# Minibinder design against a Lutibacter YbaB/EbfC protein

The target is a YbaB/EbfC family nucleoid-associated protein from Lutibacter sp.

Target sequence: MFGDLSNMMDKLKEAQQNIEATKQRLHTIIIDEQTNNGAVKVSVTANNEIKSITISEELTDKEEIEDYLVIALNKALSKANEIKETELSAAAKNGMPNIPGMNDFI

Starting binder: SKAAELRARKAQARKDLAMYQRMRAKQSEQHKKNLALLDENADKYSEEEVKDIRDLINDFDALFGKIVQPLMNYSEQIIASN

The two are predicted to dock like this:
């Protein structure tokens, strides 16, 4: 009557572990973006941490630097969010197939 | 475009949220069903066995919620973003 629930509990714990491992891995996924033909470069993680900003010595106009930084950072962070959602969704779907309440919709 | 990309992200987040909500609702339904089945058949088990089975039924539902709730919260944050 309830024999399968223990096996399903083990699978659910595995799903929890996989999702947590994915969260930790997001810190290591790097997104590099650039604007102005490489004069403004940024790197962020898939966990939305800004790792670096590099500005060419030839680019000296303050407003131009600020404008390109906003563009480059928003582009990088948008891609980071896309990757984060893809990774977390995949981890949830892979770890929870055939768990009671899931199989009707996966 | 940036606006089209945001709309696509939100559309995917809405689909994910709906999936997580259906998963949680289905598990909640099964949780109640399992408790009812245990109550109906409790005389077939020792008191210790009933306690262990009830704990397993409740622990499964609690862990399921602990996994799914943050995923729903993340999807909601994307939907609400600008």
């Amino acid at each position: 009557m309830f024999g399968d629930l223990s096996n399903m509990m083990d699978k659910l714990k595995e799903a929890q572990q996989n999702i947590e491992a994915t969260k930790q891995r997001l810190h290591t996924i790097i997104i590099d973006e650039q604007t102005n033909n490489g004069a403004v470069k940024v790197s962020v993680t898939a966990n939305n941490e800004i790792k670096s900003i590099t500005i060419s010595e030839e680019l000296t106009d303050k407003e131009e630097i600020e404008d390109y930084l906003v563009i480059a950072l928003n582009k990088a962070l948008s891609k980071a969010n896309e990757i984060k959602e893809t990774e977390l969704s995949a981890a949830a779907k892979n770890g929870m197939p055939n768990i009671p309440g899931m199989n009707d919709f996966i | 475009s940036k606006a089209a990309e945001l709309r696509a992200r939100k559309a995917q987040a809405r689909k994910d949220l709906a999936m997580y909500q259906r998963m949680r609702a289905k598990q909640s339904e099964q949780h109640k069903k399992n408790l009812a089945l245990l109550d109906e058949n409790a005389d077939k088990y020792s008191e210790e066995e009933v306690k262990d089975i009830r704990d397993l039924i409740n622990d499964f539902d609690a862990l399921f919620g602990k996994i799914v709730q943050p995923l729903m919260n993340y999807s909601e944050q994307i939907i609400a973003s600008n």

All structures and effects on binding described here are computed predictions, not measurements.

## 1. Y74->K and I78->Q

In the starting binder, the first baseline, Y74 rests against target K84, E85 and L88, and I78 against E85. With both edits, predicted binding appears unaffected, and the baseline stays. The binder docks differently, with K74 forming a salt bridge to target E85 and Q78 making no lasting contact. The charge pair may offset the lost packing.

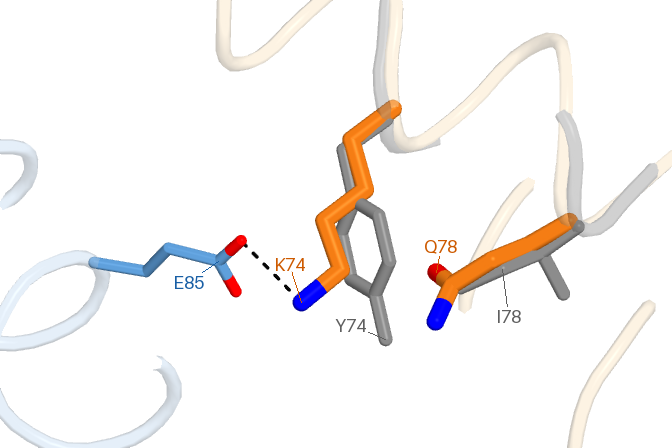
Y74->K and I78->Q near target E85, with old side chains gray, new ones orange and target residues blue. In every panel, a dashed line is a polar contact in that particular model; some don't hold up in repeat predictions, and the text doesn't count them.

## 2. L71->I and Y74->N

Binder L71 only grazes target I19 and A92, while Y74 lies against target K84, E85 and L88. These edits make a better predicted binder, which becomes the baseline. I71 now meets target A92 and K93, and N74 meets E85 and S89. Binder D16 and Y20 reach target K93 and binder K26 reaches F105, though binder M23 leaves M96. A smaller residue at 74 may let the helices settle more favorably.

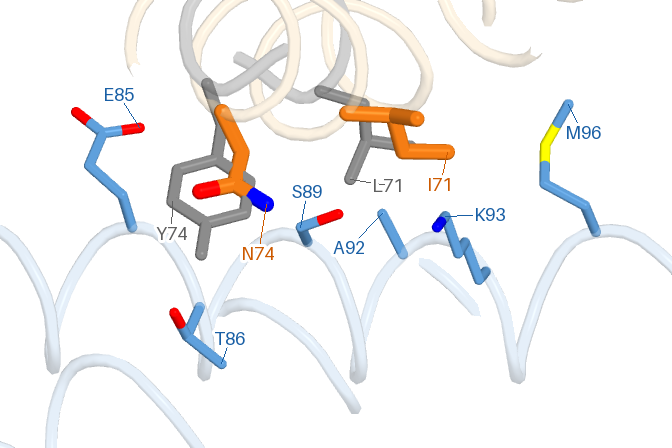
Y74->N and L71->I with target E85, S89, A92 and K93.

## 3. I57->F and N73->S

Binder I57 touches target F2 and L5, and N73 brushes E85. Carrying these edits, the modelled complex appears less stable, so neither is kept. S73 gains a hydrogen bond to target E85, but F57 retains only L5. Binder L37 also loses target M1 and F2, and binder Y20 loses K93. The bulky ring may disturb packing around the target's N-terminus.

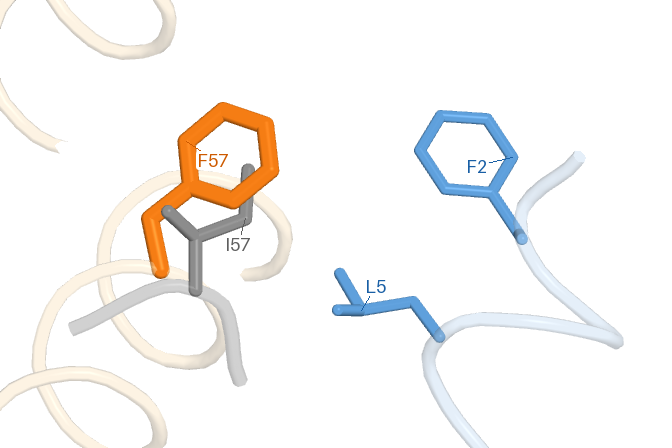
I57->F beside target F2 and L5.

## 4. L63->I and I71->M

Binder L63 sits against target M9, L12, K13 and Q16, and I71 against A92 and K93. Predicted binding appears diminished, and the baseline stands. The binding arrangement changes: I63 moves to target Q16 and I19, and M71 to E85 and S89. Both edits preserve hydrophobicity, which suggests that shape matters at one or both sites.

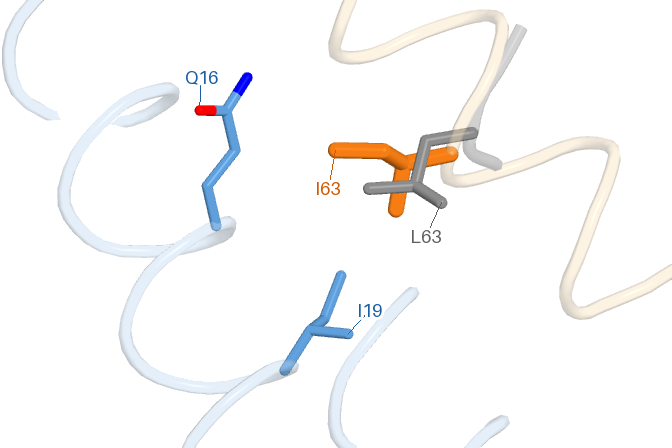
L63->I beside target Q16 and I19.

## 5. L63->R and N74->E

Binder L63 contacts target M9, L12, K13 and Q16, while N74 contacts E85 and S89. The pair makes a far poorer predicted binder and is dropped. No reliable docking emerges. Charge repulsion is plausible at either site, since arginine would approach target K13 and glutamate would face target E85.

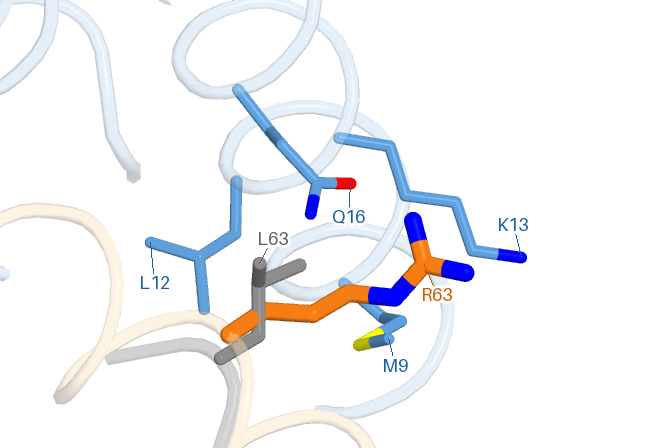
L63->R with target M9, L12, K13 and Q16.

## 6. L56->I and I67->M

Binder L56 lies on target L5, S6 and M9, and I67 on L12, A15, I19 and M96. The predicted complex appears much less stable, and the baseline is unchanged. The binder's placement becomes uncertain, so contacts cannot explain why such mild substitutions fare so badly.

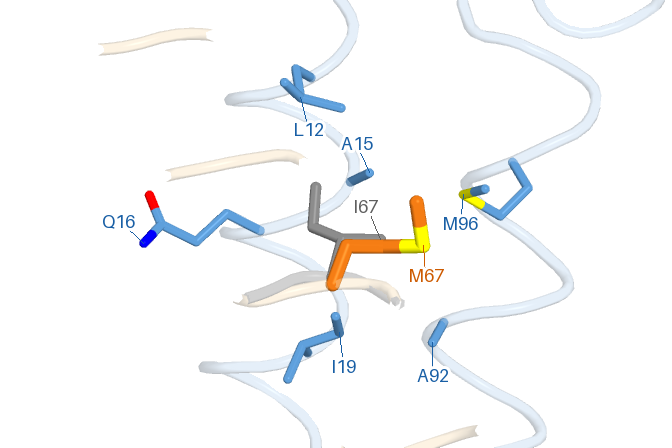
I67->M with target L12, A15, I19 and M96.

## 7. F60->Y and F64->Q

Binder F60 nestles among target L5, M8, M9 and L12, and F64 touches L12, M96 and M102. With these edits, predicted binding falls sharply, and both are discarded. There is no dependable model of the complex. Each edit brings a polar group onto a nonpolar surface, where it would probably lose water without finding a hydrogen-bond partner.

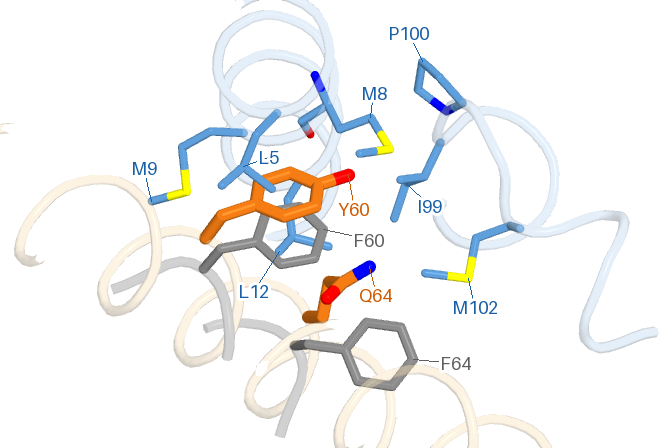
F60->Y and F64->Q with target L5, M8, M9, L12 and M102.

## 8. K26->Q and L37->M

Binder K26 touches target F105, and L37 touches M1 and F2. The variant is predicted to be an equivalent binder, so the baseline stays. Both new residues keep the same partners, while binder R22 picks up target F105 and binder F64 picks up I99. These contacts near the target's ends seem to tolerate side chains of similar size.

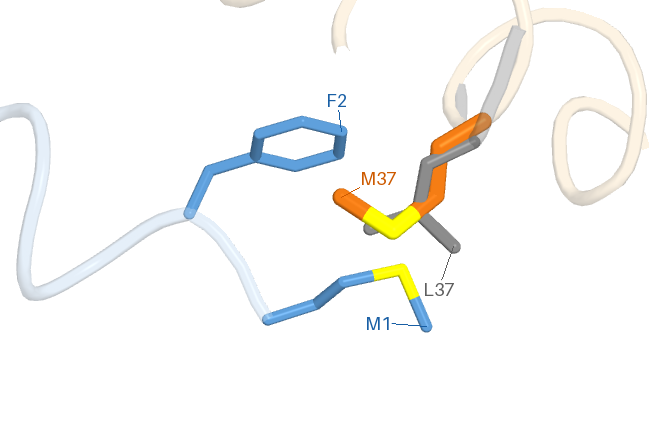
L37->M beside target M1 and F2.

## 9. I57->Q and I67->D

Binder I57 meets target F2 and L5, and I67 meets L12, A15, I19 and M96. The modelled complex appears far less stable, and the edits are set aside. No clear binding arrangement remains. Both sites lose hydrophobic packing, and burying an aspartate's charge is likely to be especially costly.

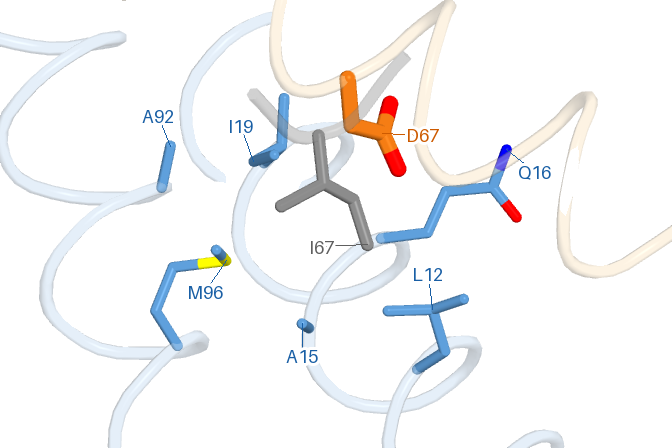
I67->D with target L12, A15, I19 and M96.

## 10. M23->V and L63->K

Binder M23 rests on target F105, and L63 on M9, L12, K13 and Q16. Predicted binding appears greatly diminished, and the baseline holds. The binder cannot be placed with any certainty. Like arginine, lysine would put a positive charge beside target K13 and a hydrophobic patch, although the shorter valine at 23 could also contribute.

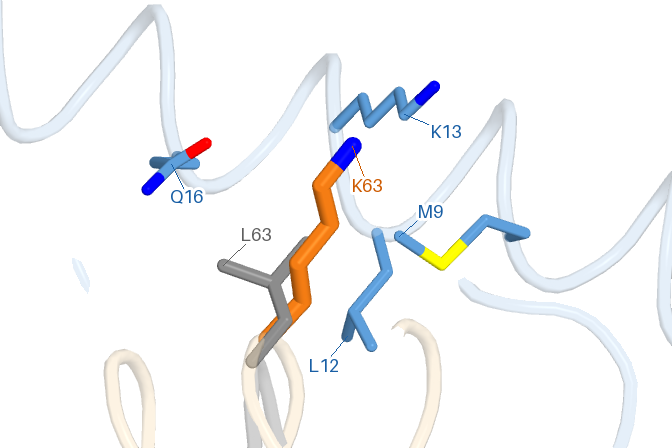
L63->K with target M9, L12, K13 and Q16.

## 11. N34->D and Q77->R

Binder N34 touches target F2, while Q77 hydrogen-bonds to target N81 and lies against E85. These edits make a better predicted binder, and both enter the baseline. D34 still touches target F2. R77 forms salt bridges with target E82 and E85 and a hydrogen bond to T86. A long, positive side chain suits this acidic patch and is the likelier source of the gain, though neither edit is tested alone.

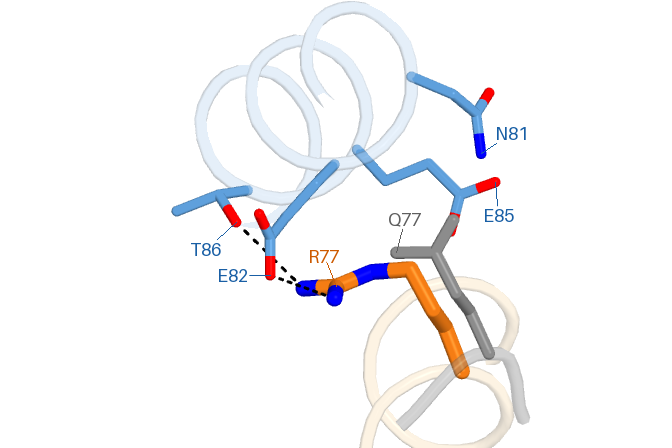
Q77->R with target N81, E82, E85 and T86.

## 12. D34->E and Y45->T

Binder D34 contacts target F2, which Y45, in the binder's loop, only skims. The predicted complex appears about as stable as the baseline, which is retained. E34 keeps target F2, T45 has no consistent partner, and binder I67 loses target M96. Neither edited position seems to depend on an exact fit.

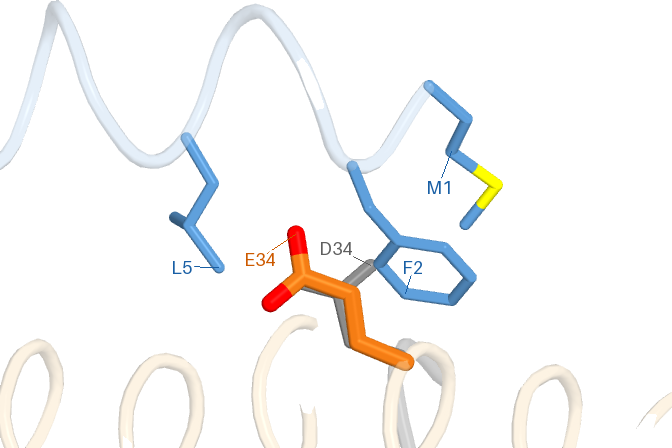
D34->E near target M1, F2 and L5.

## 13. Y20->I and I67->F

Binder Y20 lies against target K93, and I67 against L12, A15, I19 and M96. With these edits, predicted binding appears enhanced, and the variant becomes the baseline. I20 switches to target F105. F67 keeps all of the isoleucine's partners and adds target A92, P97 and M102. Binder D16, F60 and K66 gain target F105, I99 and Q16 respectively, while binder F64 loses L12.

The ring probably fills the hydrophobic space between the target's helical segments better than isoleucine, methionine or aspartate, though I20 may share the credit.

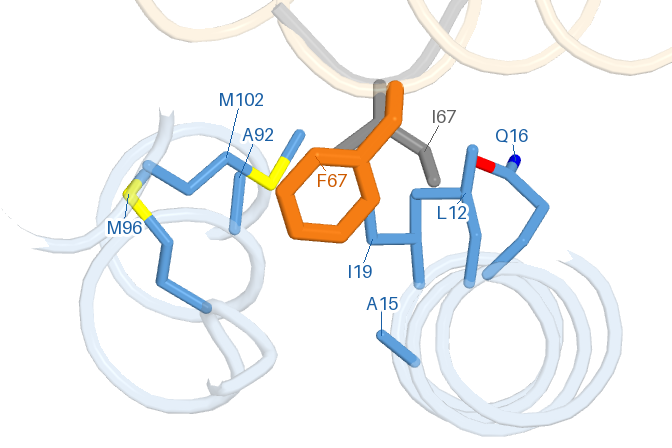
I67->F among target L12, A15, I19, A92, M96 and M102.

## 14. Y45->F and P70->K

Binder Y45 has only slight contact with target M1 and F2, and P70 sits against target L88. The result is a much poorer predicted binder and is not kept. Its docking is unresolved. Since position 45 tolerates threonine in trial 12, suspicion falls on K70, which adds charge beside a leucine and removes a proline that may shape the second helix.

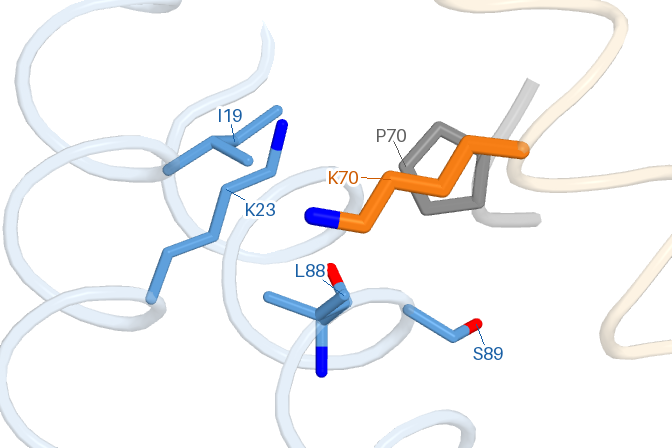
P70->K with target I19, K23, L88 and S89.

## 15. I71->V and R77->E

Binder I71 touches target A92 and K93, while R77 engages target E82, E85 and T86. The modelled complex appears far less stable, so the baseline remains. No trustworthy arrangement is found. Glutamate at 77 would turn attraction to the acidic patch into repulsion, and valine may also leave a gap at 71.

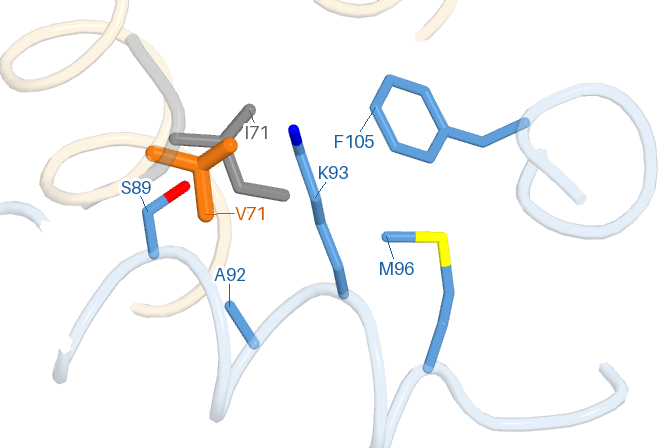
I71->V with target S89, A92, K93 and M96.

## 16. Y45->T and D59->Y

Binder Y45 lightly brushes target M1 and F2, and D59 brushes M9. Predicted binding appears strongly diminished, and neither edit is adopted. The position of the binder is poorly defined. Y45->T is tolerated in trial 12, on an earlier baseline, which points to D59->Y. The ring might crowd target M9, but the old contacts offer little explanation.

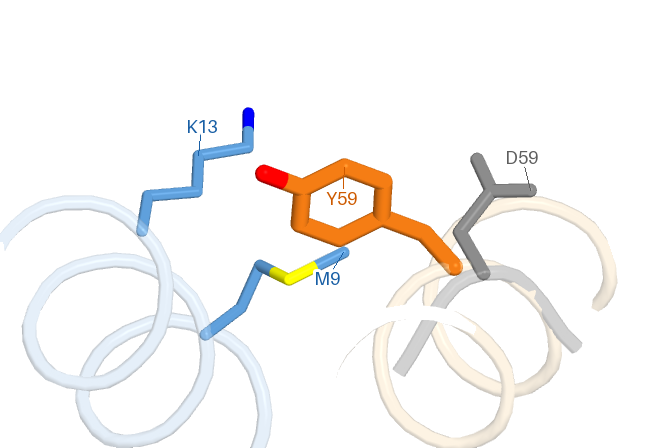
D59->Y near target M9 and K13.

## What this target wants from a binder

The best design comes from trial 13 and carries Y20->I, N34->D, I67->F, L71->I, Y74->N and Q77->R. Its interface is modelled with confidence, and it is predicted to bind far better than the starting binder.

Best design: SKAAELRARKAQARKDLAMIQRMRAKQSEQHKKDLALLDENADKYSEEEVKDIRDLINDFDALFGKFVQPIMNNSERIIASN

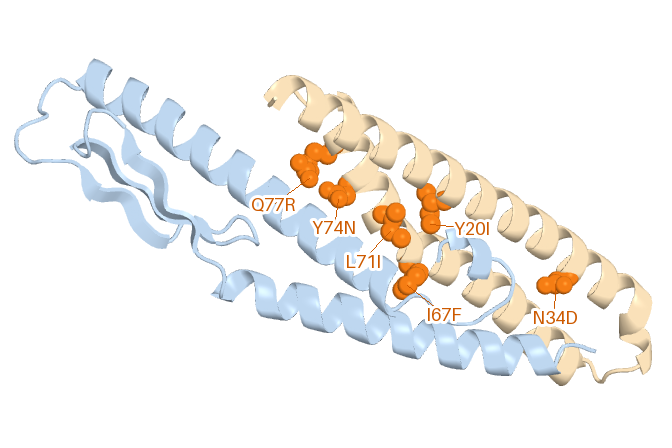
The whole complex, with the target pale blue, the binder pale orange and side chains that differ from the start as orange spheres.

The predictions favor a hydrophobic face on the binder's second helix. L56, I57, F60 and L63 cover the target's N-terminal stretch from F2 to Q16. F67 bridges target L12, A15 and I19 to A92, M96, P97 and M102, flanked by binder F64, P70 and I71. On the first helix, L37 and L38 hold target F2, while M19, I20 and M23 gather around target F105.

At the edges, they favor complementary polar residues: binder R77 at target E82 and E85, D16 at K93, K66 at E20, and a compact N74 at E85 and S89. Binder positions 26, 34, 37 and 45 allow some variation.

Because every trial pairs two edits, individual warnings are inferences. The predictions disfavor polar or charged replacements at binder positions 57, 60, 63, 64, 67 and 70, acids at 74 and 77, and tyrosine at 59. Even hydrophobic swaps in the core often fare badly, so a side chain's shape appears to matter along with its chemistry.